# Design review of an antibody Fv against ribosomal protein bL25

The target was large ribosomal subunit protein bL25 from aphid secondary symbionts, or possibly one domain of it. The binding site spread across several strands, with neighbouring loops and helical residues.

Target sequence: MITINATVRDVKDQVKGASRRLRAKNKFPAVVYGGTEQAISIVLEQDVITNLESKPGFYGEPLTLMIDDKANNVKVQAVQRHPFKPKFTHIDFMRVYTQ

Starting Fv sequence: VH: QVQLVQSGAEVKKPGASVKVSCKASGYTFTEYFINWVRQAPGQGLEWMGDIHPRVGVSQYDKKFQGRVTMTRDTSISTAYMELSRLRSDDTAVYYCARIEIDGIGPAGFDVWGQGTTVTVSS VL: DIQMTQSPSFLSASVGDRVTITCRASQGISIYLAWYQQKPEKAPKRLIYAADNLESGVPSRFSGSGSGTEFTLTISSLQPEDFATYYCQQTKYLPRTFGQGTKLEIK

HC and LC denote the binder's heavy and light chains, each numbered sequentially. All structures and outcomes here were computational predictions, untested by experiment.

In the starting model, CDR-H2 lay against target Y33, Q77, Q80, D92 and M94, while CDR-H3 reached target R9, P29, V31, A39, S41 and H90. CDR-L3 met the target loop from T36 to Q38, and CDR-L2 touched target V11. Each mutant was compared with the incumbent, the best design up to that point.

## HC R54L

HC R54L was expected to weaken the complex with the target. This CDR-H2 arginine had rested against target Q80 and D92 and formed a salt bridge with D92. The mutant could not be placed reliably, but leucine's inability to pair with a carboxylate offered a likely explanation.

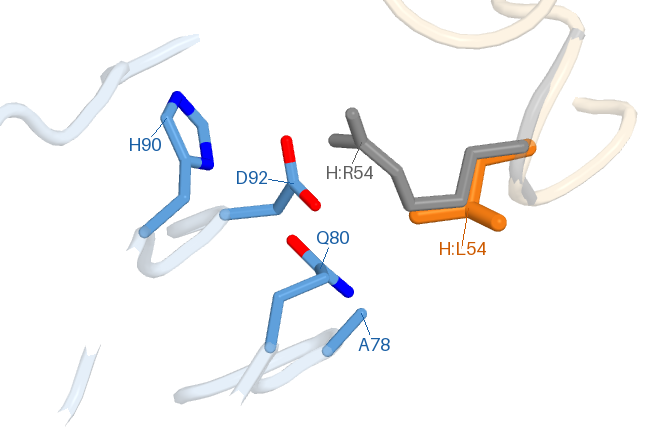
HC R54L laid onto the earlier design's pose, with the old side chain in gray, the new one in orange and target A78, Q80, H90 and D92 in blue. In every panel, a dashed line is a polar contact in that particular model; the discussion ignores those that don't recur across predictions.

## HC D102G

The HC D102G mutant lost predicted affinity. In CDR-H3, the aspartate had made a salt bridge with target R9, a hydrogen bond to H90 and a backbone hydrogen bond to S41, while touching P29. The mutant's pose was uncertain. Glycine removed the side chain serving that polar cluster and may also have loosened the loop.

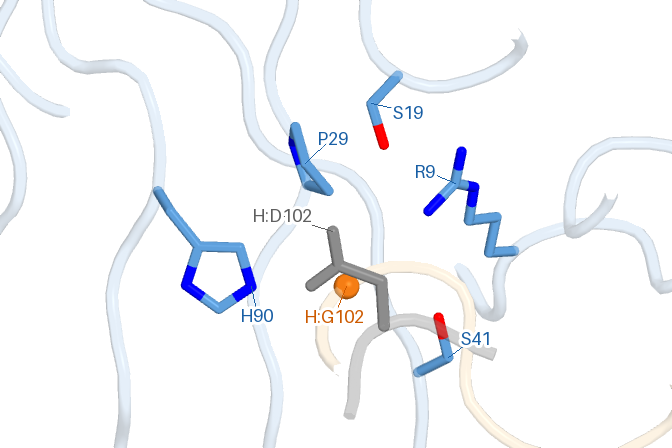
HC D102G with target R9, S19, P29, S41 and H90.

## HC F33S

HC F33S, within CDR-H1, was predicted to disfavor binding. The phenylalanine had lain against target A39, a nonpolar contact that a small, polar serine probably could not replace. No dependable pose emerged to confirm this.

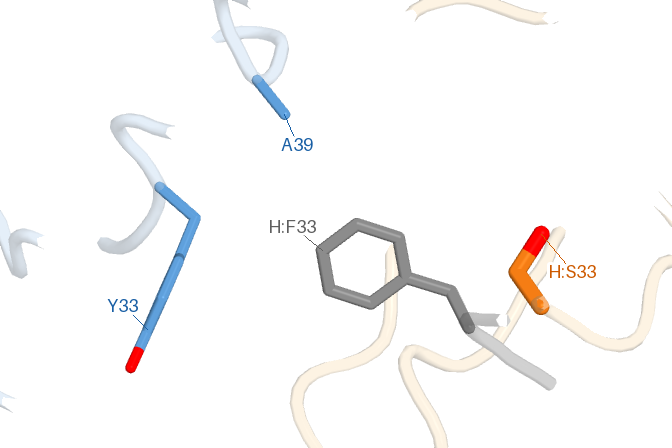
HC F33S with target Y33 and A39.

## HC D102V

With HC D102V, computed affinity diminished versus the incumbent. Valine offered neither a charge for target R9 nor a side-chain hydrogen bond for H90, and its contacts remained unresolved. Together with the glycine result, this suggested that the position needed aspartate's chemistry more than simple bulk.

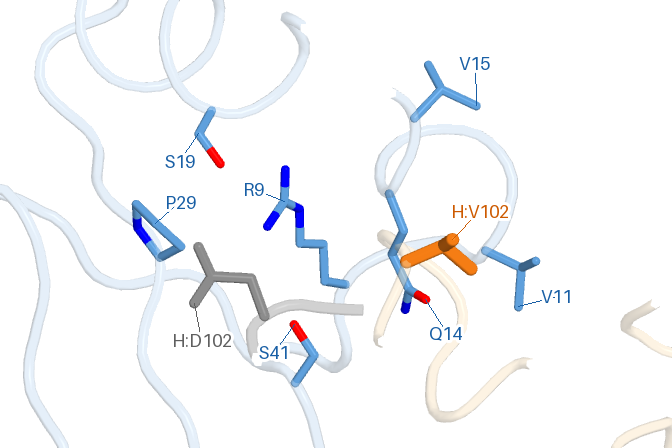
HC D102V laid onto the earlier design's pose, among target residues including R9, P29 and S41.

## LC K92L

LC K92L was expected to weaken the complex. This CDR-L3 lysine had only grazed target Q38, and the mutant gave no trustworthy pose, so the contacts did not explain the loss.

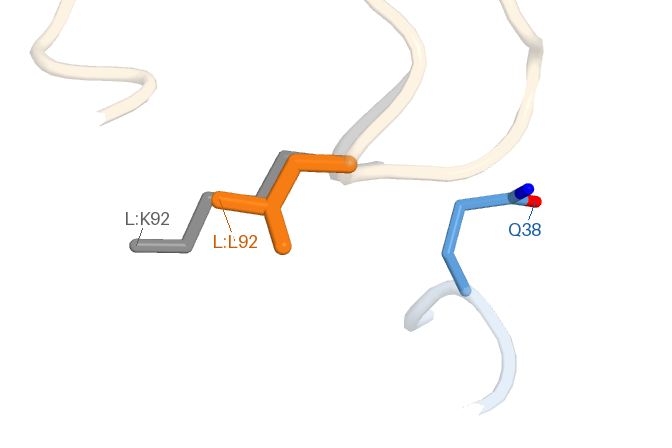
LC K92L laid onto the earlier design's pose, beside target Q38.

## LC L94Y

The LC L94Y mutant lost modelled affinity, leaving the starting design as the incumbent. The CDR-L3 leucine had nestled against target T36 and E37, with a backbone-to-backbone hydrogen bond to T36. A larger, rigid ring may have fitted this close approach poorly, although the mutant's placement was uncertain.

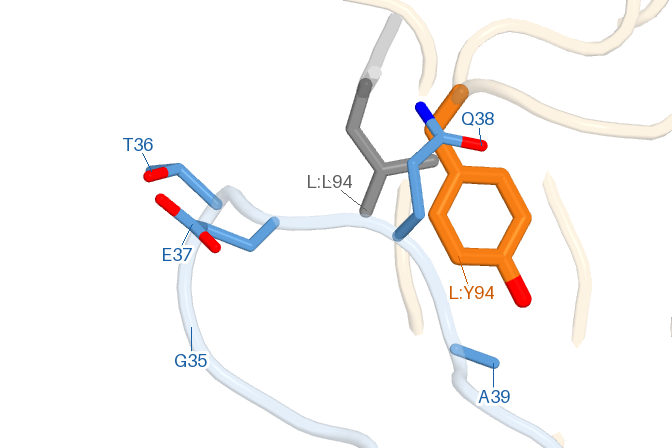
LC L94Y with target G35, T36, E37, Q38 and A39.

## HC G103A

HC G103A, within CDR-H3, was predicted to favor binding and was carried forward. Glycine had only skimmed target Q14 and S41, whereas alanine packed against Q14. Elsewhere, target Y33 gained packing from HC F33, a hydrogen bond from HC D50 and a backbone hydrogen bond from HC V57. Packing was lost between HC V55 and target Y33, and between LC L94 and target T36. The added methyl may have filled a small gap or steadied the loop.

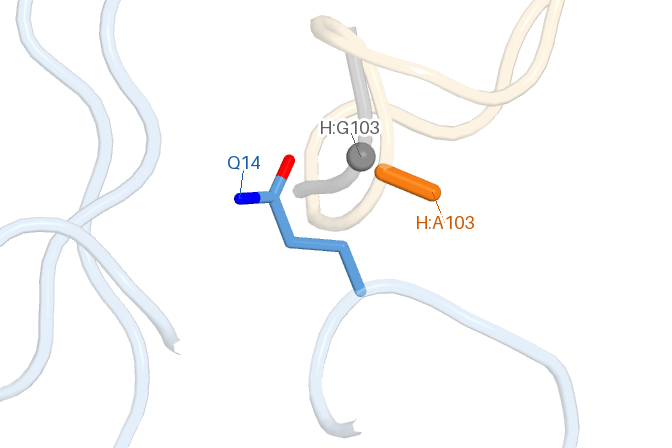
HC G103A beside target Q14.

## HC P106T

With HC P106T, predicted affinity improved, and the change joined HC G103A in the incumbent. Threonine preserved the CDR-H3 proline's packing against target V11 and Q14 and added a hydrogen bond to Q14. The gain plausibly came from offering the glutamine amide a polar partner while keeping the existing fit.

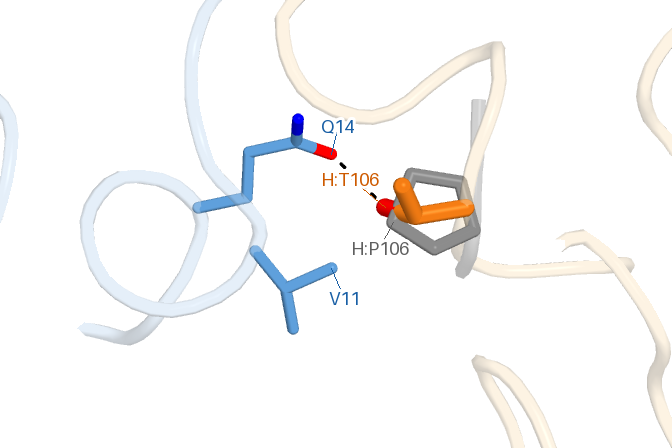
HC P106T with target V11 and Q14.

## HC V55T

HC V55T was expected to weaken the complex greatly. In the incumbent, this CDR-H2 valine touched target Q77 and M94. Threonine kept Q77, lost M94 and formed a hydrogen bond to target Y33. Meanwhile, Y33 lost its hydrogen bonds with HC D50 and HC V57 and its packing with HC Q59. Since valine and threonine have similar shapes, the hydroxyl probably disrupted more than its own bond repaid.

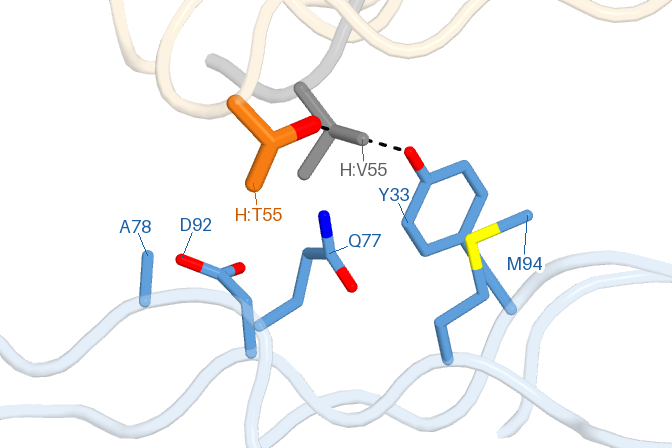
HC V55T with target Y33, Q77, A78, D92 and M94.

## HC R54L alongside HC G103A and P106T

On this background, the HC R54L mutant suffered a large loss of predicted affinity. The arginine had by then added a hydrogen bond to target H90 to its Q80 packing and D92 salt bridge. Leucine again yielded no reliable pose, suggesting that the CDR-H3 changes could not compensate for losing these polar contacts.

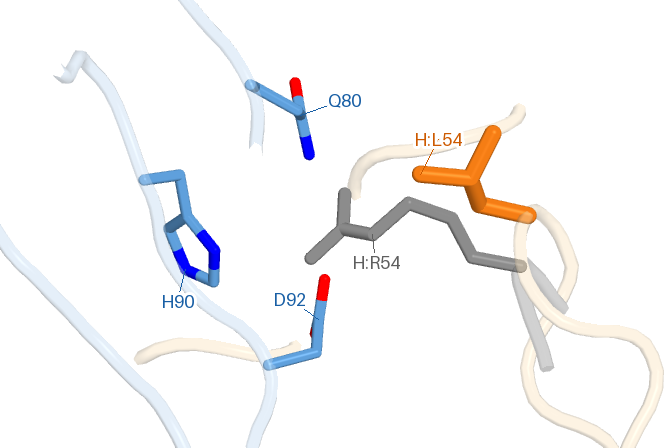
HC R54L with target Q80, H90 and D92.

## HC F33E

HC F33E, within CDR-H1, was predicted to disfavor binding strongly. Phenylalanine had leaned on target Y33 and A39, whereas glutamate found no consistent partner. HC V55 also lost target M94, and HC V57 lost its backbone hydrogen bond to target Y33, although LC Y32 gained packing against target V11. As with serine, a polar side chain seemed a poor substitute for the ring.

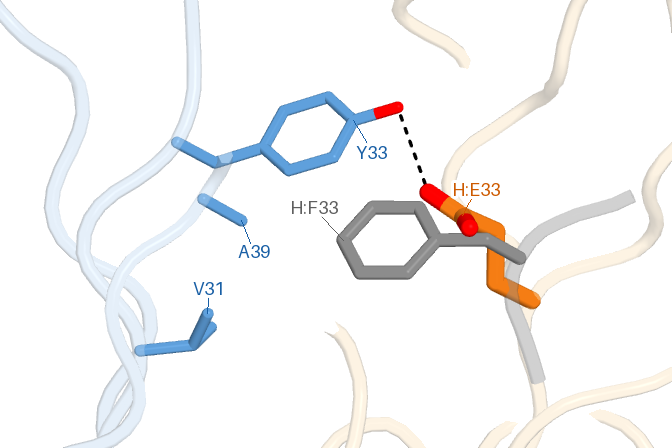
HC F33E with target V31, Y33 and A39.

## LC R96W

With LC R96W, computed affinity stayed about the same, and the incumbent stood. The CDR-L3 arginine had hydrogen-bonded to target Q38, and tryptophan packed against that residue instead. Either the two contacts were of similar value or neither contributed much.

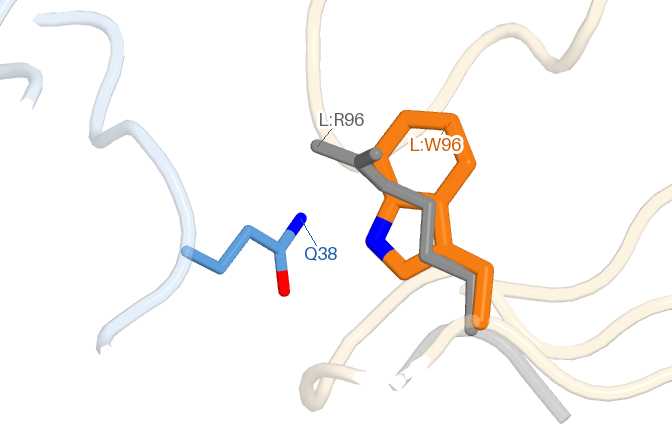
LC R96W beside target Q38.

## LC L94H

LC L94H was expected to weaken the complex severely. The incumbent's leucine sat against target E37 and Q38, while the histidine mutant could not be positioned with confidence. Both rings tried here fared worse than leucine, hinting that this target loop suited an aliphatic partner.

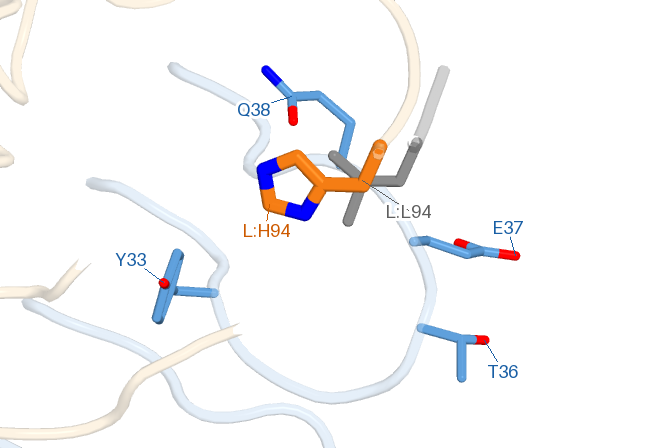
LC L94H with target Y33, T36, E37 and Q38.

## LC R96Q

The LC R96Q mutant gained predicted affinity and became the incumbent. Glutamine gave up arginine's hydrogen bond and merely brushed target Q38, while HC A103 lost its packing against target Q14. These contacts did not explain the gain. A smaller neutral residue may have been easier to accommodate than either arginine or tryptophan.

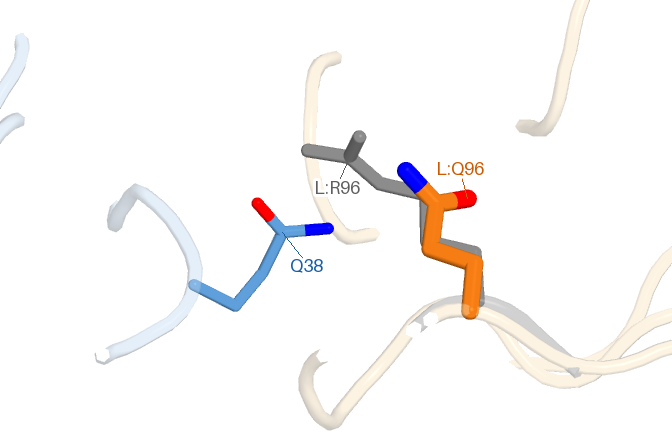
LC R96Q beside target Q38.

## HC A103S

HC A103S, within CDR-H3, had a roughly neutral influence on predicted binding and was not kept. Alanine by then made only marginal contact with target Q14, whereas serine hydrogen-bonded to its backbone. The cost of stripping water from the hydroxyl may have offset that bond.

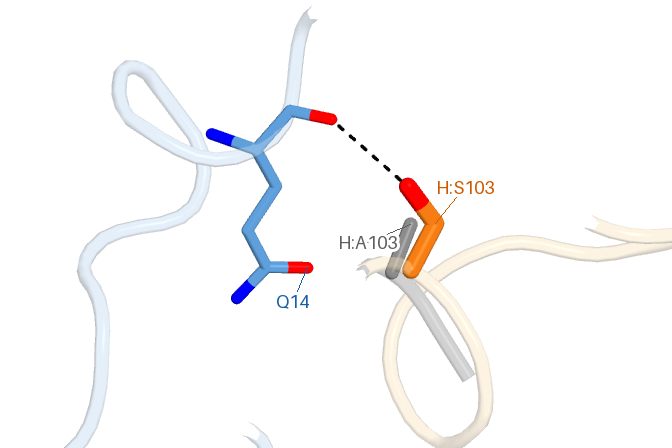
HC A103S beside target Q14.

## LC N53I

With LC N53I, modelled affinity was essentially retained, and the incumbent stayed. Both side chains at this CDR-L2 position scarcely reached target V11, which probably left the added hydrophobic surface unused. HC D50 gained a backbone hydrogen bond to target Y33 without evident benefit.

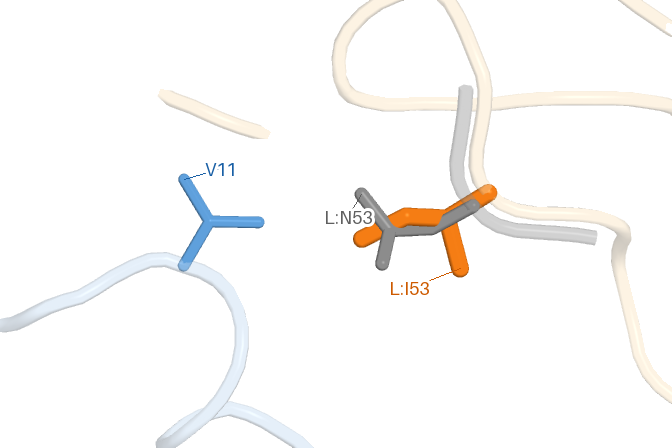
LC N53I beside target V11.

## The resulting design and the target's preferences

The best design carried HC G103A, HC P106T and LC R96Q. It ranked far above the start in predicted binding, and its interface was modelled with confidence.

Final Fv sequence: VH: QVQLVQSGAEVKKPGASVKVSCKASGYTFTEYFINWVRQAPGQGLEWMGDIHPRVGVSQYDKKFQGRVTMTRDTSISTAYMELSRLRSDDTAVYYCARIEIDAIGTAGFDVWGQGTTVTVSS VL: DIQMTQSPSFLSASVGDRVTITCRASQGISIYLAWYQQKPEKAPKRLIYAADNLESGVPSRFSGSGSGTEFTLTISSLQPEDFATYYCQQTKYLPQTFGQGTKLEIK

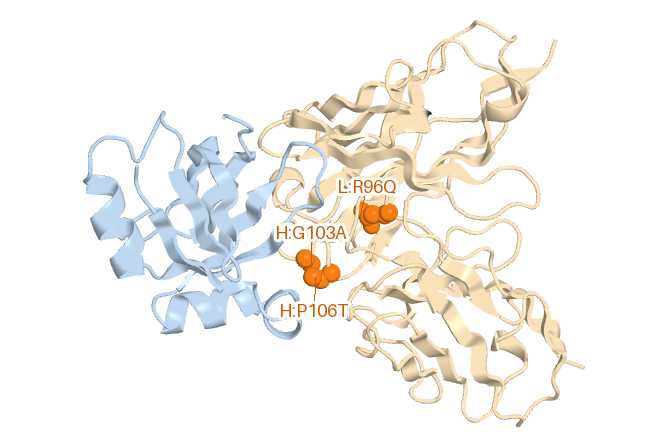
The whole final complex, with the target in pale blue, the binder in pale orange and the side chains that differ from the start as orange spheres.

The predictions favored two charge pairs, HC R54 with target D92 and HC D102 with target R9, with both binder residues also hydrogen-bonding to target H90. They also favored an aromatic HC F33 against target Y33, a nonpolar HC V55 beside target Q77, and an aliphatic LC L94 against target E37 and Q38. HC D50, H52, V57 and Q59 completed the contacts around target Y33, though none was varied.

Near target Q14, the models preferred alanine or serine at HC 103 and a hydrogen-bonding threonine at HC 106. Glutamine was the preferred residue among those tried at LC 96, and lysine outranked leucine at LC 92, in both cases for unclear reasons.

The predictions argued against removing either charge pair, putting polar side chains at HC 33 or HC 55, and placing rings at LC 94. They also cautioned against judging a change by a new hydrogen bond alone, especially when it disturbed the contacts around target Y33.